The target is a DUF4276 family protein from Candidatus Chloroploca.

Target sequence: MITVIVEGPGEQAIIPILARRTLAESVRIKCVNASGKANIIRRVRGFEDTLRRLHALGEQRFIILMDGDTTFEPYQSLTQEYLDMPRRATVIANELRVSVVVCWAKIETESWLIAGLAPGCTYCRLARVPAGSANTEHTPPDPKRWLKAQLRQNYTEHVQQCLATHVDLELARQRNASFATFCTHL

Starting minibinder sequence: MTEEEKEKAIAKINEKYRKAAKLLIEAYEELKAEGKATPENKKFFKEAGRALINNFIAKVQEVLS

In silico complex, binder last:
């Protein structure tokens, strides 16, 4: 079993689908919604306490999925707590004798969905999607807003799951290196 | 690399990027205090912050690969 700790309900909707499709196996994927970046990165009762609790229940493999977005005031992702995540992950992995990997979604997980949209696709009530960027880690700069503009319906959990089900995973890995890297840890 | 060498390299990366992030934040806060947080200046600092984080991630991934 692999447990992926995520920042919000959007990631919780899409990550289990993308991961199961990538593995093409019956490996159990569990997604834990931390309900905000602050709940992951804080030094007191942050992700380490979650890992200790889950490890006490027998879990051995963890991925901490962070977004790379700086749209929430330009410096939230520049805090000491955030920048210290790789060292903190190494420390807790050694303490518990478990696998802990920090991964980033560049710019955010919507960038991964966009990377897998073939030109002209219309599934999930998308408008006819134009030719996309060869590198979605940078373009579009506001992936969620861009993706919402391509929809003929509200951006609900059902739509997020539909997109995660239908996007082209090979194309997504080619167009978004952070997704390719995440897949190597599954 | 040994696990000890990786830990030392990560610590050096953390210190470098902590200092860079502090300088970027201070520059933005000074601009904002002067009433100059225009849409174009916000875009510049957003792009600079994103570049800094991307470089940080790349350096960490080089060590851990």
């Amino acid at each position: 079993m692999i447990t992926v700790i995520v920042e919000g309900p959007g990631e919780q909707a899409i990550i289990p689908i993308l991961a199961r499709r990538t593995l093409a196996e019956s490996v159990r994927i569990k997604c834990v919604n931390a309900s905000g970046k602050a709940n992951i990165i804080r030094r007191v009762r942050g992700f380490e306490d979650t890992l200790r609790r889950l490890h006490a229940l027998g879990e051995q493999r963890f991925i901490i999925l962070m977004d790379g977005d700086t749209t929430f005031e330009p410096y939230q992702s520049l805090t000491q707590e955030y920048l210290d995540m790789p060292r903190r992950a190494t420390v807790i992995a050694n303490e518990l004798r478990v696998s802990v990997v920090v991964c980033w979604a560049k710019i955010e997980t919507e960038s991964w969905l966009i990377a897998g949209l073939a030109p002209g696709c219309t599934y999930c009530r998308l408008a006819r999607v134009p030719a996309g960027s060869a590198n979605t880690e940078h373009t579009p700069p506001d992936p969620k807003r861009w993706l919402k503009a391509q929809l003929r319906q509200n951006y609900t959990e059902h739509v997020q799951q539909c997109l995660a089900t239908h996007v082209d995973l090979e194309l997504a890995r080619q167009r978004n290196a952070s997704f390719a890297t995440f897949c190597t840890h599954l | 690399m040994t696990e000890e060498e990786k830990e030392k390299a990560i610590a050096k990366i953390n210190e470098k990027y902590r200092k860079a992030a502090k300088l970027l934040i201070e520059a933005y806060e000074e601009l904002k205090a002067e009433g100059k947080a225009t849409p174009e200046n916000k875009k510049f600092f957003k792009e600079a912050g994103r570049a800094l984080i991307n470089n940080f991630i790349a350096k960490v991934q080089e060590v851990l690969s």

All structures and binding outcomes described here were computed, not measured.

The first round applied Glu7Arg to the binder's first helix, and predicted binding stayed flat. Both side chains rested against the target's Thr90, which suggested that this contact cared little about charge. The starting design remained the baseline.

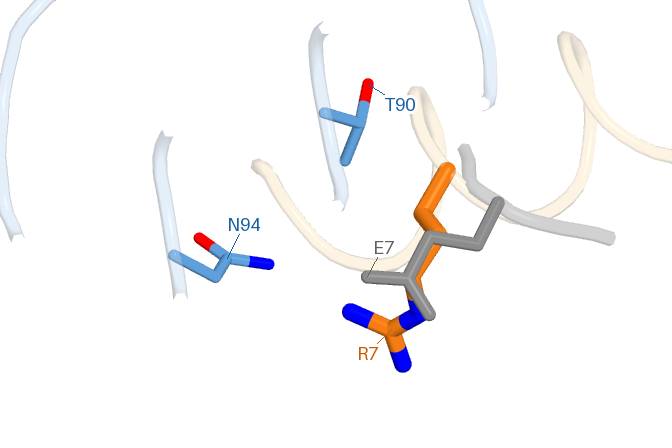
Glu7Arg beside target Thr90 and Asn94, with the old side chain in gray, the new one in orange and target residues in blue. The close-ups each come from a single predicted structure, whose polar contacts are dashed; a bond that most other predictions lack is treated as absent in the text.

The Arg18Gly and Ile25Trp variant of round two was predicted to bind worse and was dropped. Glycine gave up most of the arginine's contact with target Gln80, while the bulky tryptophan traded target Tyr75 and Leu78 for Phe72 and a hydrogen bond to Gln76. The binder shifted, and its Tyr28 also came off target Tyr75. Either swap could have been responsible.

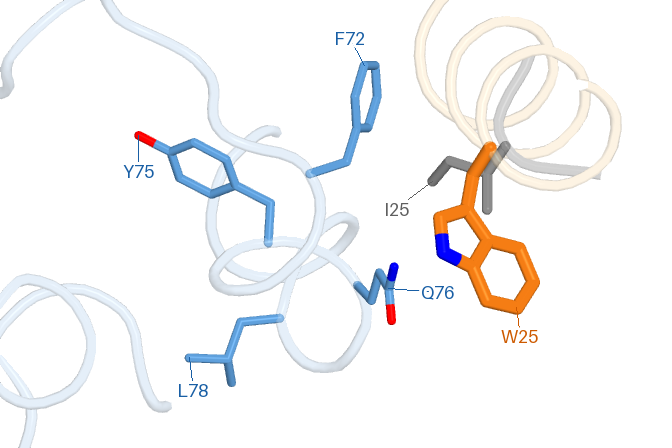
Ile25Trp among target Phe72, Tyr75, Gln76 and Leu78.

Where Asn14Arg and Phe56Val were made in round three, modelled affinity fell sharply. In the baseline, binder Asn14 hydrogen-bonded to the backbone of target Leu83, and Phe56, on the binder's second helix, covered target Leu83 and Pro86. The variant could not be placed reliably, so the fate of those contacts was unknown.

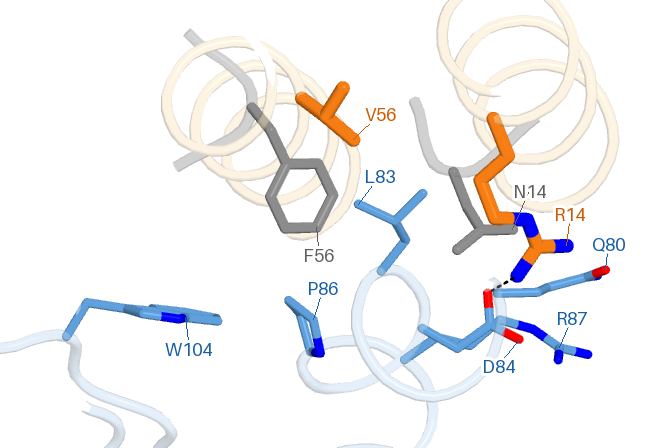
Asn14Arg and Phe56Val with target Leu83, Asp84, Pro86, Arg87 and Trp104.

When round four applied Arg18Ile and Gln61Glu, predicted binding went down. Binder Arg18 had lain against target Gln80, while Gln61 had only grazed target Trp104 and Thr181. Again no trustworthy binding arrangement emerged to explain the loss, and the baseline stood.

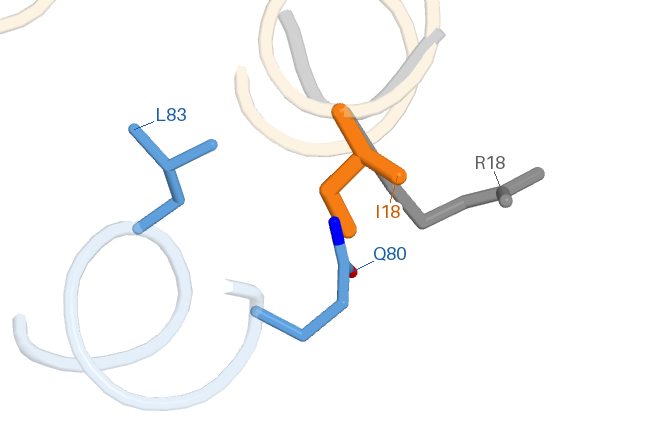
Arg18Ile, overlaid on the earlier design's pose, near target Gln80 and Leu83.

The Arg18Met and Leu64Gln variant of round five was a keeper, predicted to bind far better. Methionine, flexible and nonpolar, spread across target Gln80, Leu83 and Asp84, where arginine had engaged only Gln80. Near the binder's C-terminus, Leu64 had found no lasting partner, but glutamine met target Val101 and hydrogen-bonded to the backbone of Val102 in a strand. Binder Ile10, Asn14 and Gln61 also gained packing against target Thr90, Arg87 and Trp104, respectively. Either swap may have driven the gain, and both entered the baseline.

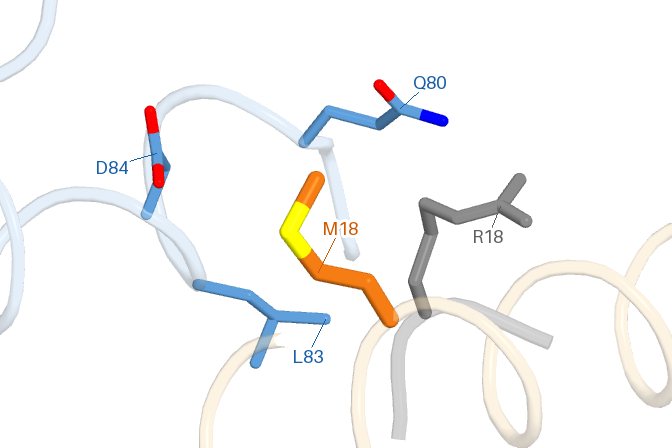
Arg18Met alongside target Gln80, Leu83 and Asp84.

Where Asn14Ser was made in round six, computed affinity climbed. By then the asparagine was hydrogen-bonding to target Asp84 and leaning on Arg87; serine bonded to the backbone of target Leu83 instead. Binder Ala11 picked up target Arg87, and the backbone of binder Met18 bonded to target Gln80, although binder Ile10 lost Arg87 and binder Gln64 lost target Val101. The smaller side chain plausibly let the first helix seat better. Ser14 was carried forward.

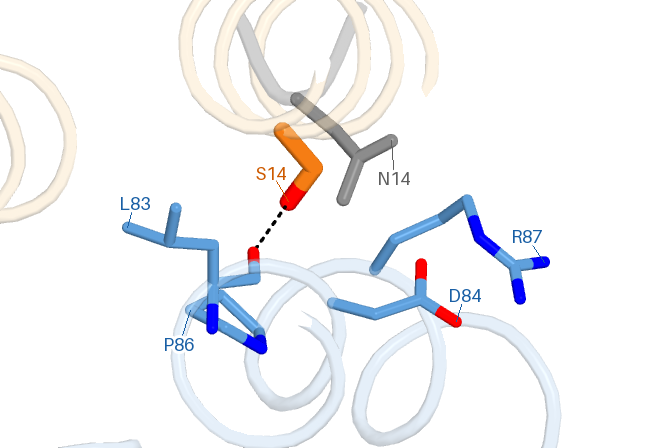
Asn14Ser facing target Leu83, Asp84, Pro86 and Arg87.

When Ile57Leu was applied in round seven, predicted binding went down. Both isomers touched target Trp104. Binder Asn54 and Phe56 gained contact with target Thr70 and Trp104, but binder Ile10 and Gln61 lost their holds on target Thr90 and Trp104. Moving the side chain's branch point seemed to disturb the wider fit, and isoleucine stayed.

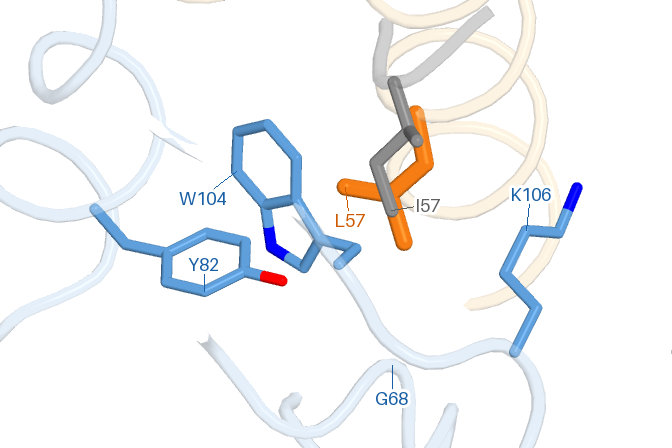
Ile57Leu near target Gly68, Tyr82, Trp104 and Lys106.

Round eight's Ala21Val and Gln61Arg variant brought no predicted gain or loss. Valine reached target Phe72 and Leu83, where alanine had scarcely met the surface, and arginine exchanged packing on target Trp104 for a salt bridge to Glu137. Other contacts formed along the binder's second helix, but its Ile10 left target Thr90. The changes may have cancelled out, and neither swap was kept.

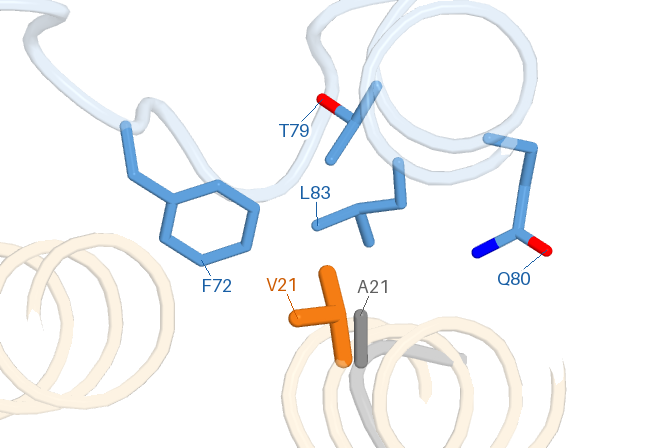
Ala21Val with target Phe72, Thr79, Gln80 and Leu83.

Where Glu7Ala, Ile25Thr and Ile53Val were made in round nine, modelled affinity rose. Alanine still touched target Thr90 but lacked the hydrogen bond that glutamate had by then made to target Asn94. Threonine withdrew from target Phe72 and only skimmed Pro74 and Tyr75. Valine sat against target Phe72 and Tyr82, where isoleucine had met Thr70, Tyr82 and Leu83. These contacts offered no clear explanation, though smaller side chains may have eased crowding. All three swaps joined the baseline.

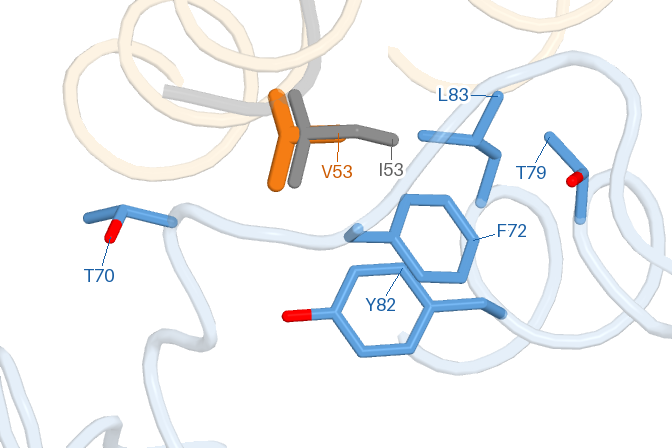
Ile53Val among target Thr70, Phe72, Thr79, Tyr82 and Leu83.

When round ten applied Phe45Trp, Val60Tyr and Gln64Tyr, predicted binding dropped steeply. Binder position 45 stayed at the fringe. Tyr60 kept the valine's contacts with target Pro86 and Trp104 and bonded to the Val102 backbone, while Tyr64 gave up its position's bond to that residue and lay against target His185. Binder Ala7, Leu52 and Gln61 lost target Thr90, Leu83 and Trp104, respectively, suggesting that the added aromatic bulk displaced existing packing. The swaps were discarded.

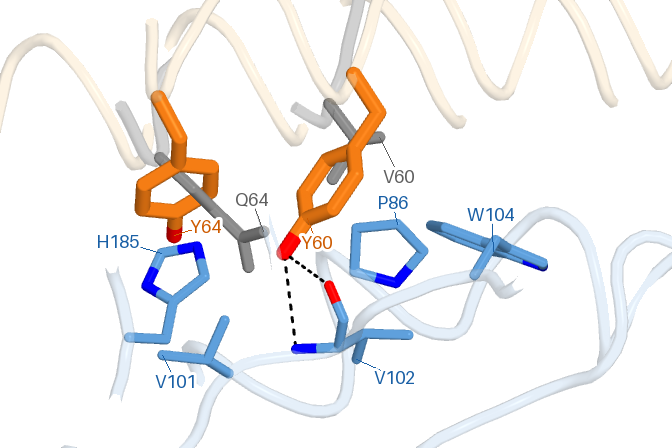
Val60Tyr and Gln64Tyr with target Pro86, Val101, Val102, Trp104 and His185.

The Ile10Glu and Met18Gln variant of round eleven was expected to bind worse and was set aside. Glutamate retained target Pro86 but lost Thr90. Glutamine kept the methionine's partners and added a hydrogen bond to the backbone of target Gln80, while binder Gln61 switched from packing on target Trp104 to bonding with its backbone. The extra polar bonds apparently did not make up for replacing two hydrophobic side chains.

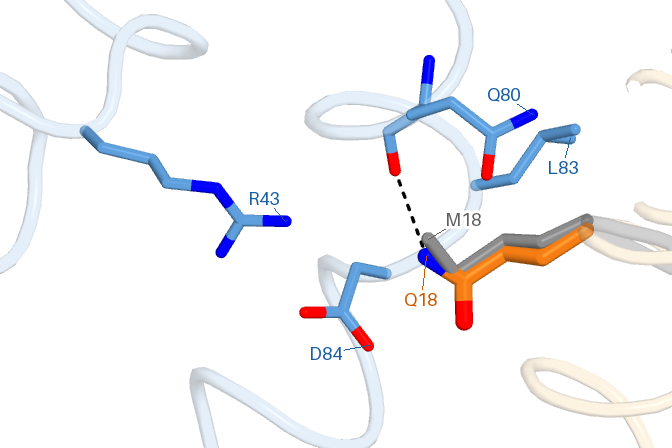
Met18Gln near target Arg43, Gln80, Leu83 and Asp84.

Where Phe56His was made in round twelve, computed affinity slipped. Histidine still lay on target Leu83 and Pro86 and even added a hydrogen bond to the Leu83 backbone. This nonpolar patch probably suited the larger, more hydrophobic phenyl ring, since burying a polar ring means stripping away its water. Phenylalanine was retained.

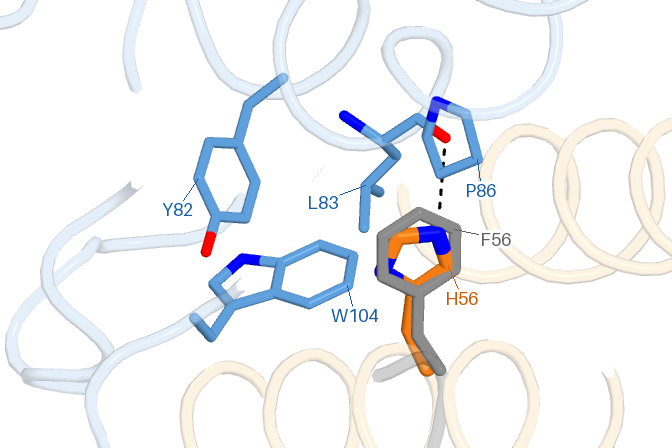
Phe56His beside target Tyr82, Leu83, Pro86 and Trp104.

With Arg50Tyr and Phe56Ile applied in round thirteen, predicted binding went down by a wide margin. Tyrosine largely lost the arginine's contact with target Thr70, and isoleucine held target Leu83 but not Pro86. Binder Ser14 found more hydrogen bonds to the target backbone, yet binder Ile10 and Tyr17 lost packing and Met18 lost its bond to target Gln80. The result fitted a need for phenylalanine at 56, though the tyrosine could have contributed. Neither swap was adopted.

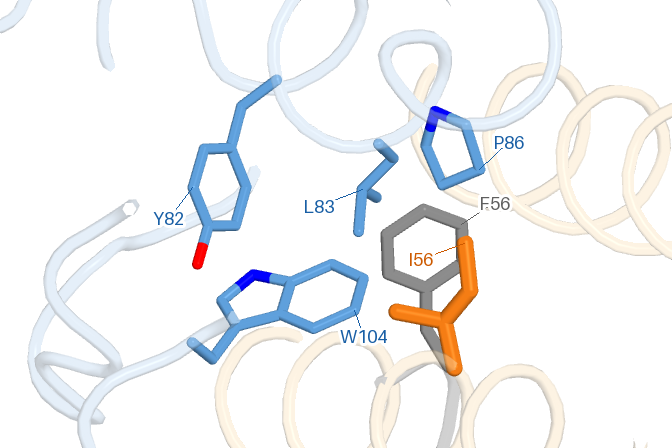
Phe56Ile with target Tyr82, Leu83, Pro86 and Trp104.

Round fourteen's Val53Tyr and Gln61Ile variant was modelled to bind far worse and was dropped. Tyrosine kept target Phe72 but traded Tyr82 for Thr70, while isoleucine touched target Trp104 as glutamine had. Binder Ile10 gained target Arg87, and binder Tyr17 lost target Leu83. A ring may have been too large for the valine's niche, but the two swaps were not tested apart.

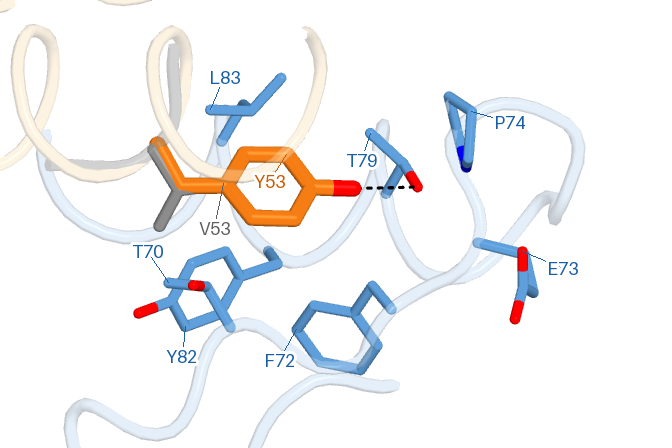
Val53Tyr among target residues including Thr70, Phe72, Tyr82 and Leu83.

Where Ala7Thr, Leu24Met and Arg50Gly were made in round fifteen, predicted affinity was preserved. Threonine kept target Thr90 and hydrogen-bonded to Asn94, methionine merely brushed target Pro74, and glycine all but left target Thr70. Binder Lys46 lost its salt bridge to target Glu73, and binder Leu52 came off target Leu83. Those losses were either minor or offset, and the baseline was unchanged.

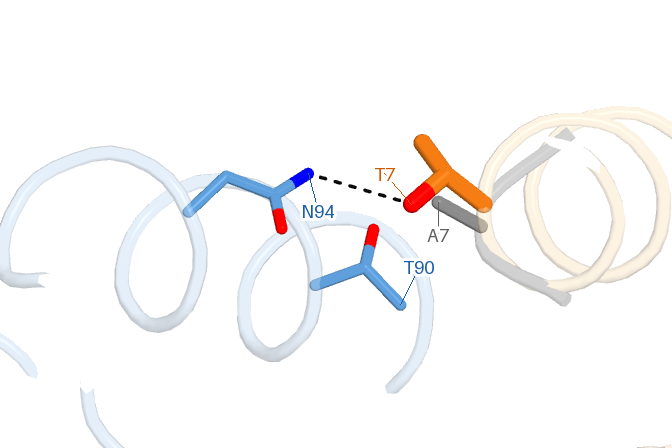
Ala7Thr next to target Thr90 and Asn94.

When round sixteen applied Ser14Asn, Val53Ile and Gln61Glu, predicted binding fell heavily. Asparagine returned to target Asp84 and Arg87 at the expense of the Leu83 backbone bond. Binder Ala11 lost Arg87, and binder Tyr17 and Leu52 both lost Leu83. The other two swaps kept their partners, although glutamate put a charge against target Trp104. Round six suggested that reversing Ser14 explained at least part of the loss, and none of the swaps was kept.

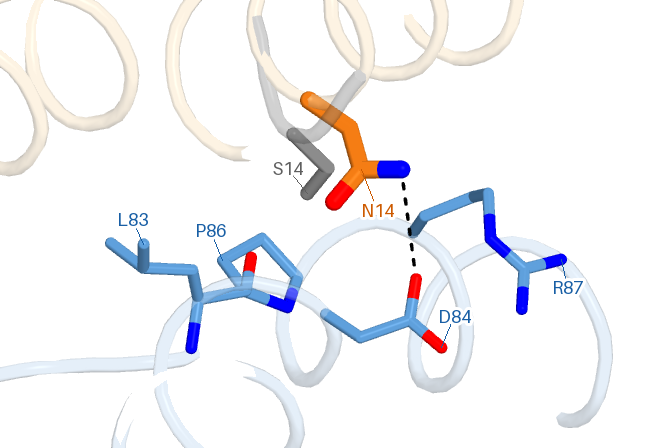
Ser14Asn facing target Leu83, Asp84, Pro86 and Arg87.

The best design overall came from round nine. It carried Glu7Ala, Asn14Ser, Arg18Met, Ile25Thr, Ile53Val and Leu64Gln, had a confidently modelled interface, and was predicted to bind far better than the start.

Final sequence: MTEEEKAKAIAKISEKYMKAAKLLTEAYEELKAEGKATPENKKFFKEAGRALVNNFIAKVQEVQS

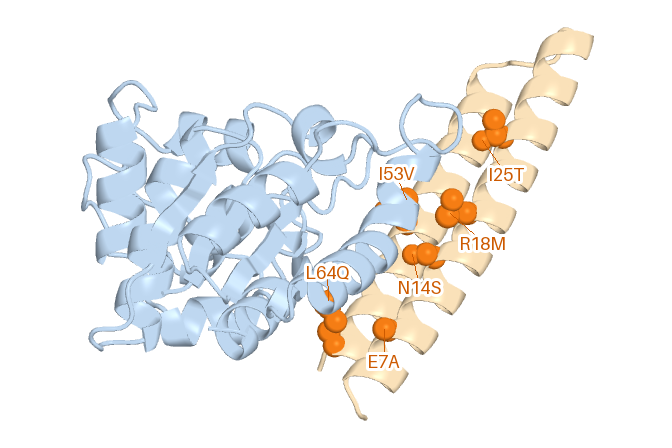
The whole final complex, with the target in pale blue, the binder in pale orange and side chains that differ from the start as orange spheres.

The predictions favored two binder helices enclosing the target's Leu83 and Pro86, with packing that extended to Phe72, Tyr82 and Trp104. On the first helix, that meant hydrophobic Ile10 against target Pro86 and Thr90, a small Ser14 bonding to the Leu83 backbone, and a flexible, nonpolar Met18 across target Gln80, Leu83 and Asp84. On the second, it meant compact Val53 by target Phe72 and Tyr82, Phe56 over Leu83 and Pro86, beta-branched Ile57 and Val60 on target Trp104, and Gln64 bonding to the backbone of target Val102. Single swaps supported Ser14, Phe56 and Ile57; the other preferences were inferred from combined swaps. Binder position 7 tolerated varied side chains.

The predictions disfavored variants with large aromatics at binder positions 25, 53, 60 or 64, glutamate at 10 or 61, or replacements for Met18, all seen alongside other swaps. Every variant that replaced Phe56 also fared worse. Extra hydrogen bonds were no guarantee of stronger predicted binding, particularly when they came at the cost of well-fitted hydrophobic packing.